# A helical minibinder on a MoaD/ThiS family protein

The binder covers a largely hydrophobic face of the target's strands, along with the surrounding loops, a short helix and the start of the C-terminal tail. The target is a MoaD/ThiS family protein from the Terrabacteria group, possibly a single domain of it.

Target sequence: MQIEVSIPSMLRDCTKGKVKFPLEAQMLDEAISQIIIDYPLLRVHLYTESGELRKHVLIFYNDESIAWLERLDIPLQAGDRIMVFQAVSGG

Starting binder, 81 residues: PLDNLSPEEKERLLNLATLVLAVNVYSEDEERKRAARNRLAEAARESGKARRMYERFEENRDGDEEAFQRLVGRFFDILEQ

Co-folded model of the target and the binder:
């Protein structure tokens, strides 16, 4: 399934200048992993050294936070969206 | 007690408020932006913390992505109050 991924423009150097791009995947957990496989420089910005999502990083699947999904092995549908957003200090 | 939120309720509210910002940054769909904003506005009727977050978003409606990233930091602060 082809889905759309959006990432913060601040991280565009990690994605070869792309802030919005298509991704081919069948399952949500595969899609999240594939983003890092395709753009490995994102890993340190999104995840801690222990592999946990950083607390100031949020990932949304179709307007729902993945933090609230019971599982991530969810079949994707064409046109699904993944959005990555991050907080920065200095608010 | 408007501001006596469980940790789970705080996380849900943070995610809702941040969704409003993310949609405003990434989407050109005005209906999607409005729908997300309305979800937060509805939460603001039931929670003082949600109302504070909604007010901060409204004050910064025309903000760029960096302004919104800083605003999420303020949402964390509001939840800890």
């Amino acid at each position: 399934m082809q889905i759309e991924v959006s990432i913060p423009s601040m991280l565009r150097d990690c994605t070869k200048g792309k802030v919005k791009f298509p991704l081919e995947a069948q399952m949500l957990d595969e899609a999240i992993s594939q983003i890092i496989i395709d753009y490995p420089l994102l890993r340190v910005h999104l995840y801690t050294e222990s592999g946990e999502l950083r607390k100031h990083v949020l990932i949304f699947y179709n307007d729902e936070s993945i933090a609230w999904l019971e599982r991530l092995d969810i079949p994707l549908q064409a046109g699904d969206r993944i959005m990555v957003f991050q907080a920065v200090s200095g608010g | 007690p408007l501001d006596n939120l469980s940790p789970e309720e705080k996380e849900r509210l943070l995610n809702l408020a941040t969704l409003v910002l993310a949609v405003n940054v990434y989407s050109e769909d005005e209906e999607r932006k409005r729908a997300a904003r309305n979800r937060l506005a509805e939460a603001a009727r039931e929670s003082g913390k949600a109302r504070r977050m909604y007010e901060r978003f409204e004050e910064n409606r025309d903000g760029d992505e960096e302004a919104f990233q800083r605003l999420v930091g303020r949402f964390f602060d509001i939840l800890e109050q």

All structures and binding effects here are predictions, not experimental findings. Each variant makes one substitution in the running best, which at first is the starting binder.

## The central strands and their borders

What does T18→I do in the binder's first helix? It ranks far worse. The threonine rests against target L58, F60 and F85, but the isoleucine variant has no reliable predicted placement. A hydrophobic side chain should suit this patch, so the extra bulk may be hard to accommodate in the starting binder.

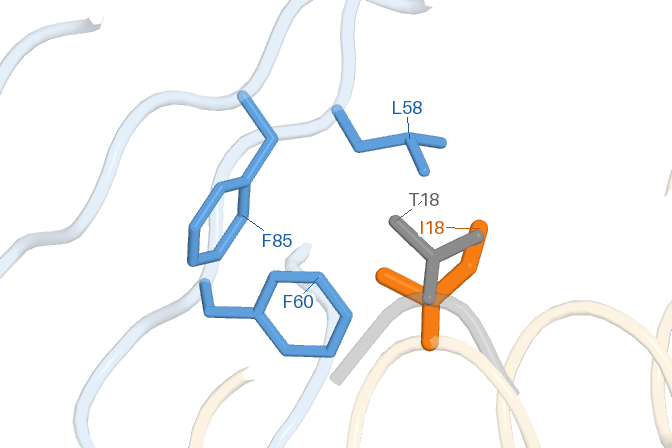
T18→I beside target L58, F60 and F85, with the old side chain gray, the new one orange and target residues blue. Dashes in these pictures mark polar contacts in a single prediction; only those that persist from model to model count as bonds in the text.

How does Y26→V fare, later in that helix? It underperforms badly in silico, leaving the binder's position uncertain. The tyrosine lies against target S6, I7, M83 and F85 and hydrogen-bonds to the backbone of I7 and V84, while its own backbone bonds to target K20. Valine probably lacks both the reach and the polar tip required.

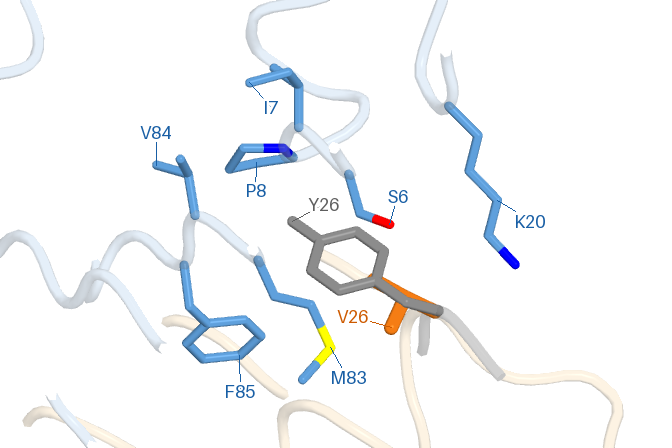
Y26→V with target S6, I7, K20, M83, V84 and F85.

Can lysine stand in for arginine with R32→K, in helix 2? The variant ranks worse and cannot be docked with confidence. The arginine forms a salt bridge with target D63, close to the like charge of target R81. Lysine keeps the charge, so arginine's length or broad, flat end may matter.

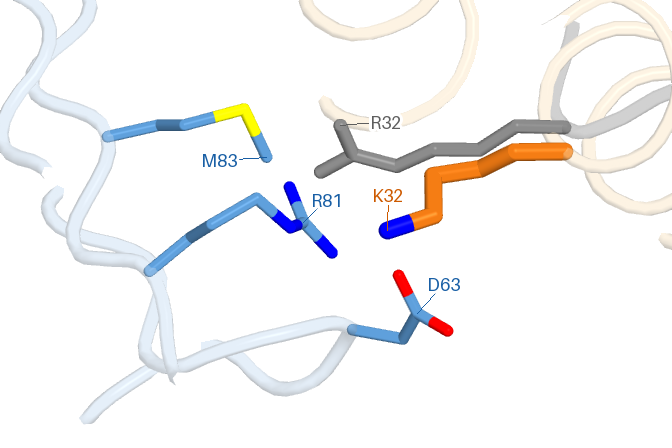
R32→K with target D63, R81 and M83.

What follows from R74→M in helix 4? It is expected to reduce affinity. Neither side chain touches the target steadily, yet hydrogen bonds disappear from binder N15 to target S65 and from binder Y26 to the target's V84 backbone. The effect appears indirect.

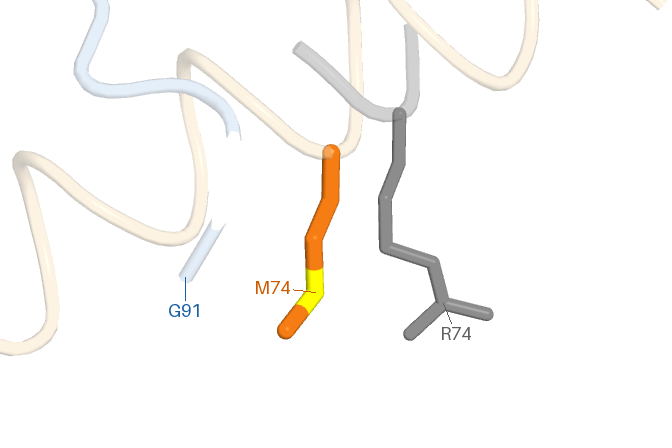
R74→M with target G91.

What about V23→I in helix 1? This ranks worse, with no dependable model of the complex. The valine only grazes target D63 and M83, and such light contacts do not explain the result.

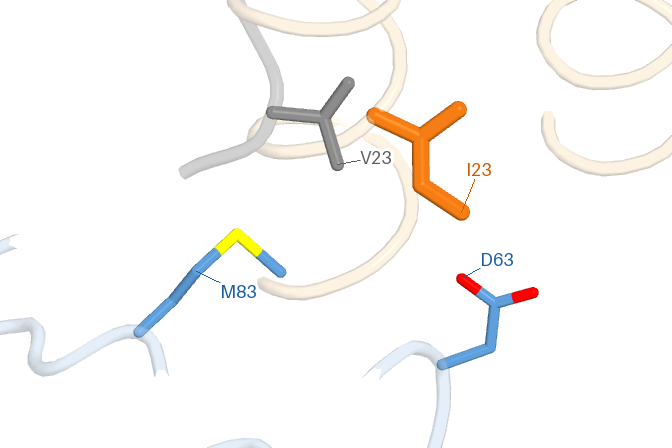
V23→I with target D63 and M83.

## The C-terminal tail and the adjoining face

How does R70→T in helix 4 compare? It underperforms in silico. Arginine brushes target V88, G90 and G91, whereas threonine reaches only V88. Binder Y26 also loses its packing against target I7 and its bond to the V84 backbone, suggesting that the shorter, uncharged residue shifts the fit.

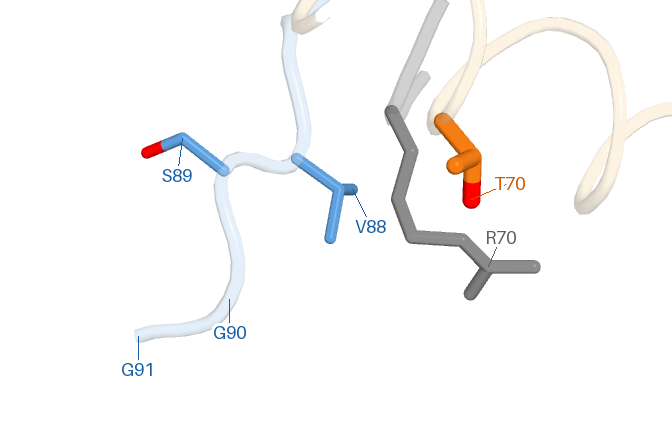
R70→T with target V88, S89, G90 and G91.

What happens next door with Q69→I? A large reduction in affinity is expected, and the binding arrangement becomes uncertain. The glutamine sits against target F85 and V88, sharing a backbone-to-backbone hydrogen bond with V88. Isoleucine could make that bond too, but its branching may prevent the close approach needed.

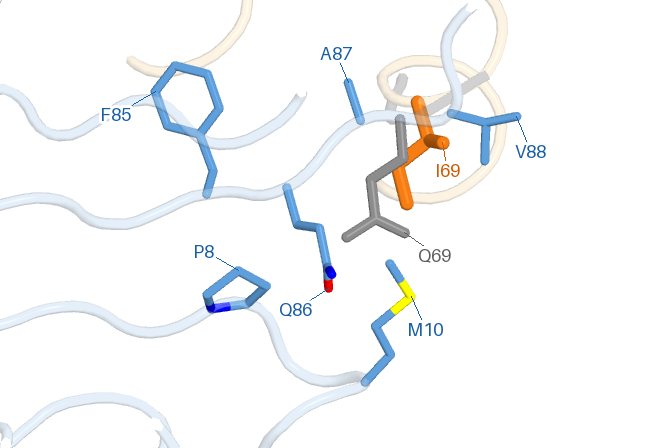
Q69→I with target P8, M10 and F85 through V88.

Back in helix 1, what does T18→E bring? It ranks far worse, without a convincing docked structure. Glutamate would put a negative charge where threonine meets target L58, F60 and F85, and burying it among nonpolar side chains is likely to be costly.

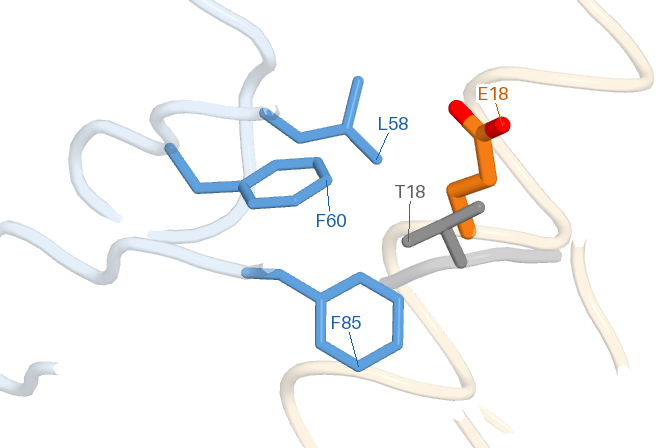
T18→E with target L58, F60 and F85.

How does R70→K fare? It ranks better and becomes the running best. Lysine still skims target V88 and G90, though no longer G91. Alongside the threonine result, this suggests a preference for a long, positive side chain, but the contacts do not show why lysine beats arginine.

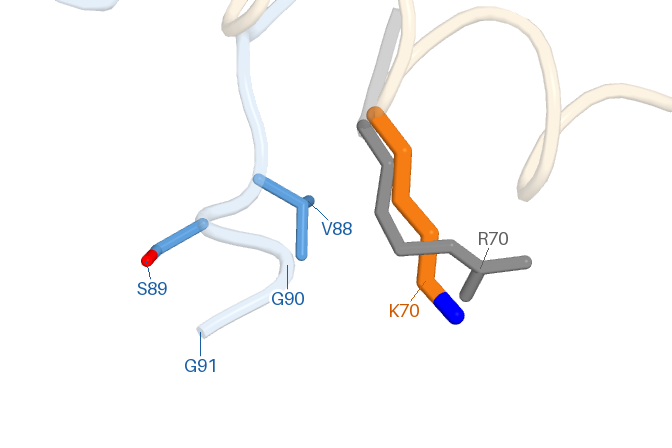
R70→K with target V88, S89, G90 and G91.

What does V72→A do, further along helix 4? It outperforms the running best by a wide margin in silico and is carried forward with R70→K. Valine contacts target F85 and A87, while alanine keeps only A87. Gaining from a lost contact suggests that valine crowds F85.

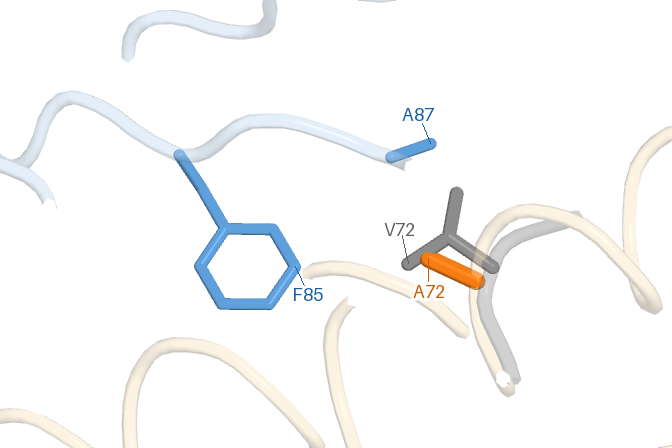
V72→A with target F85 and A87.

## The aromatic patch and nearby loops

What is the effect of V25→P in helix 1? The variant ranks far worse and has no trustworthy placement on the target. Valine rests on target F85. Proline lacks the backbone NH used in helical hydrogen bonding, so it probably distorts the helix just before binder Y26.

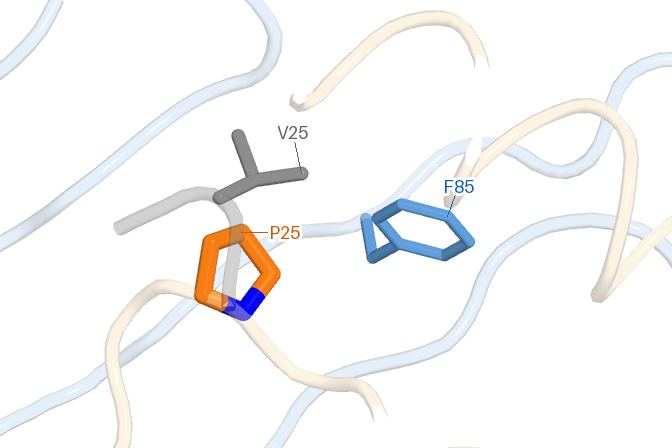
V25→P with target F85.

Does L19→V, in the same helix, change the ranking? It ranks about the same and is not kept. Both side chains meet target F60 and D63. Binder T18 loses contact with target F60 and F85, and binder R74 loses a contact it now has with target G91, without an evident net cost.

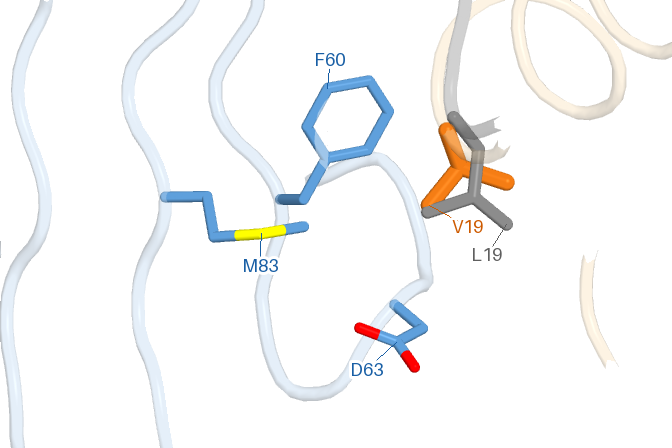
L19→V with target F60, D63 and M83.

What comes of reversing a charge in helix 4 with E65→R? Affinity is expected to fall sharply. Glutamate lies against target P8 and S9 and hydrogen-bonds to both the backbone and side chain of S9. Arginine merely touches S9, probably because it cannot accept those bonds. Binder Q69 gains a bond to the target's Q86 backbone, but binder A22 and R74 lose contact with target M83 and G91, respectively.

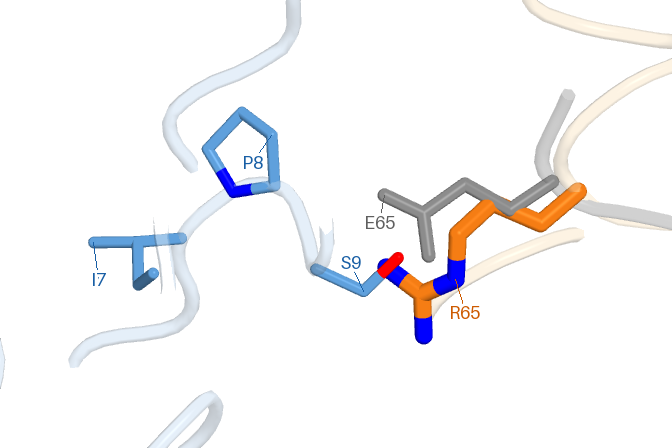
E65→R with target I7, P8 and S9.

What does T18→I do in a binder carrying R70→K + V72→A? It is expected to enhance affinity and joins the running best. Isoleucine meets the same target L58, F60 and F85 as threonine, with a wholly nonpolar surface. Since this substitution did so poorly earlier, context matters. Binder A72 may have freed room around target F85, although these variants do not separate its role from that of binder K70.

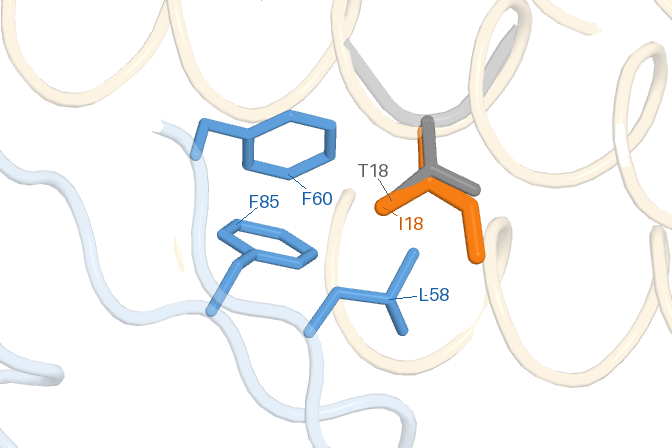
T18→I with target L58, F60 and F85.

How about L19→F? The ranking is essentially unchanged, so leucine stays. The ring keeps target F60 and D63 and adds M83, while binder R32 trades packing against D63 for a hydrogen bond to the target's N62 backbone. With valine also neutral, this position seems to accept hydrophobic residues of varied size.

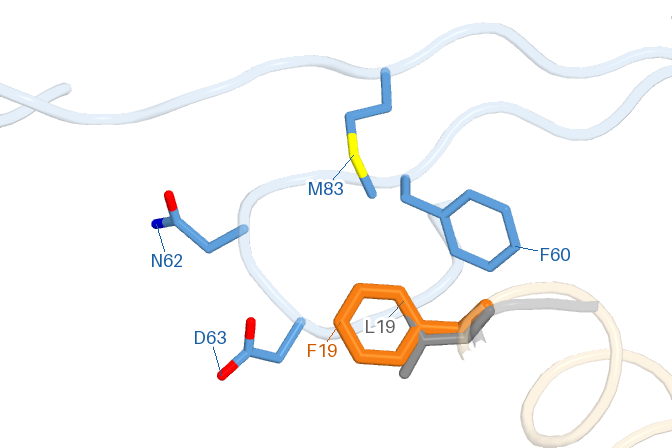
L19→F with target F60, N62, D63 and M83.

## The edges of the interface

What does F68→L do in helix 4? It performs about equally in silico and is not adopted. Either residue makes only glancing contact with target F85, so the aromatic ring seems to add little to the interface.

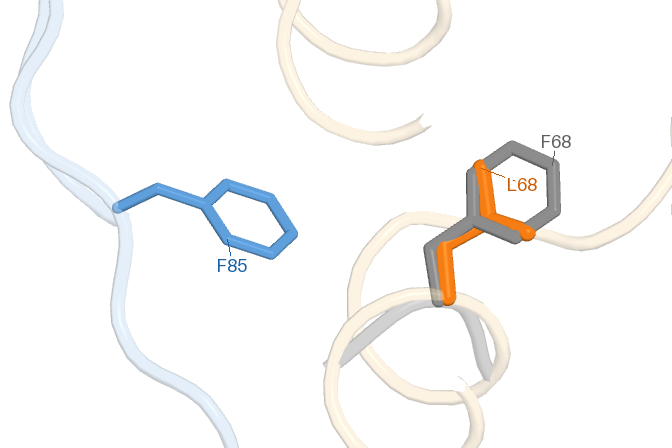
F68→L with target F85.

And R12→F, early in helix 1? It is expected to leave affinity much the same, and arginine is retained. Both side chains lie against target W68, though binder E8 loses its contact with that tryptophan in the variant. Any benefit from pairing aromatic rings may be offset by that loss.

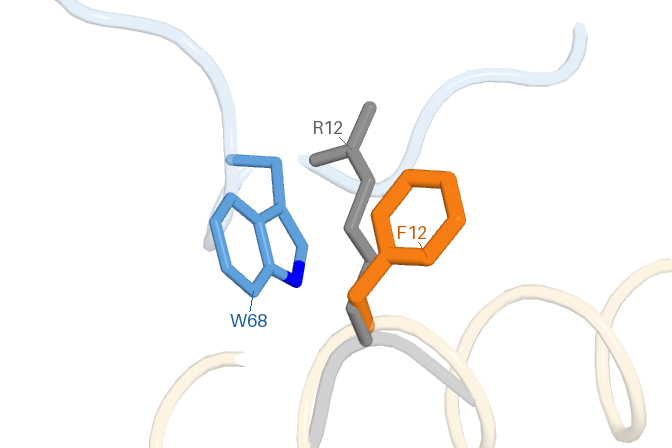
R12→F with target W68.

How does R39→Q in helix 2 compare? It ranks worse and is set aside. In the running best, this arginine forms a salt bridge with target E64 and a hydrogen bond to the target's D63 backbone. Glutamine makes no lasting contact, and binder R32 stops packing against D63. The acidic loop appears to favor a long, positive partner.

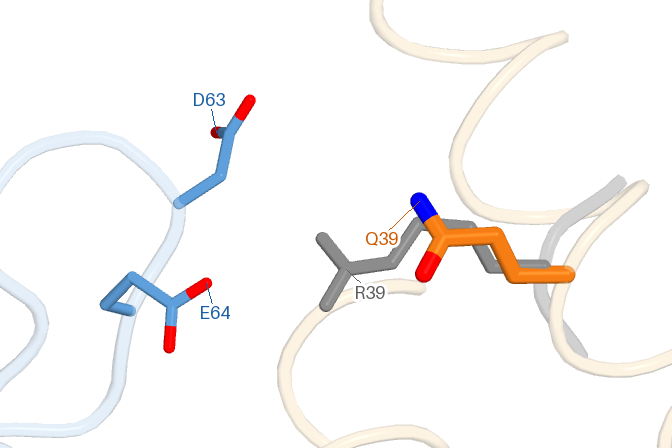
R39→Q with target D63 and E64.

## What this target wants from a binder

The best design overall carries T18→I + R70→K + V72→A. It ranks far better than the starting binder, and its interface is predicted with confidence.

Final binder: PLDNLSPEEKERLLNLAILVLAVNVYSEDEERKRAARNRLAEAARESGKARRMYERFEENRDGDEEAFQKLAGRFFDILEQ

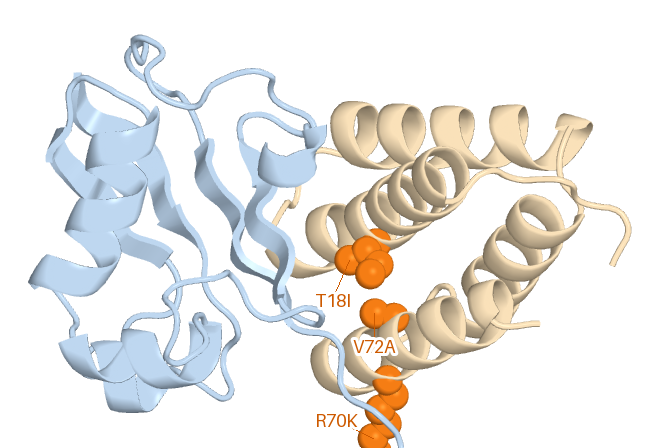
The final complex, with the target pale blue, the binder pale orange and side chains that differ from the start as orange spheres.

The predictions favor a closely fitted hydrophobic center. Binder I18, L19, L21, A22 and V25 cover target L58, F60, M83 and F85. A small residue at binder position 72 gives the largest gain, and isoleucine at 18 helps only in the binder already carrying A72 and K70. Binder positions 19 and 68 tolerate the hydrophobic alternatives tried, and position 12 accepts arginine or phenylalanine against target W68.

Around that center, the models favor specific polar partners on the binder: Y26 reaching the target's backbone, E65 bonding to target S9, Q69 against target V88, and arginines at 32 and 39 facing target D63 and E64. Binder N15 bonds to target S65, though it is never varied, and lysine is the best residue tried at binder position 70.

The predictions argue against a negative charge at binder position 18, proline at 25, a positive charge at 65, and branched hydrophobic replacements for Y26 or Q69. They also favor keeping binder V23 and R74, where substitutions rank worse despite little direct contact with the target.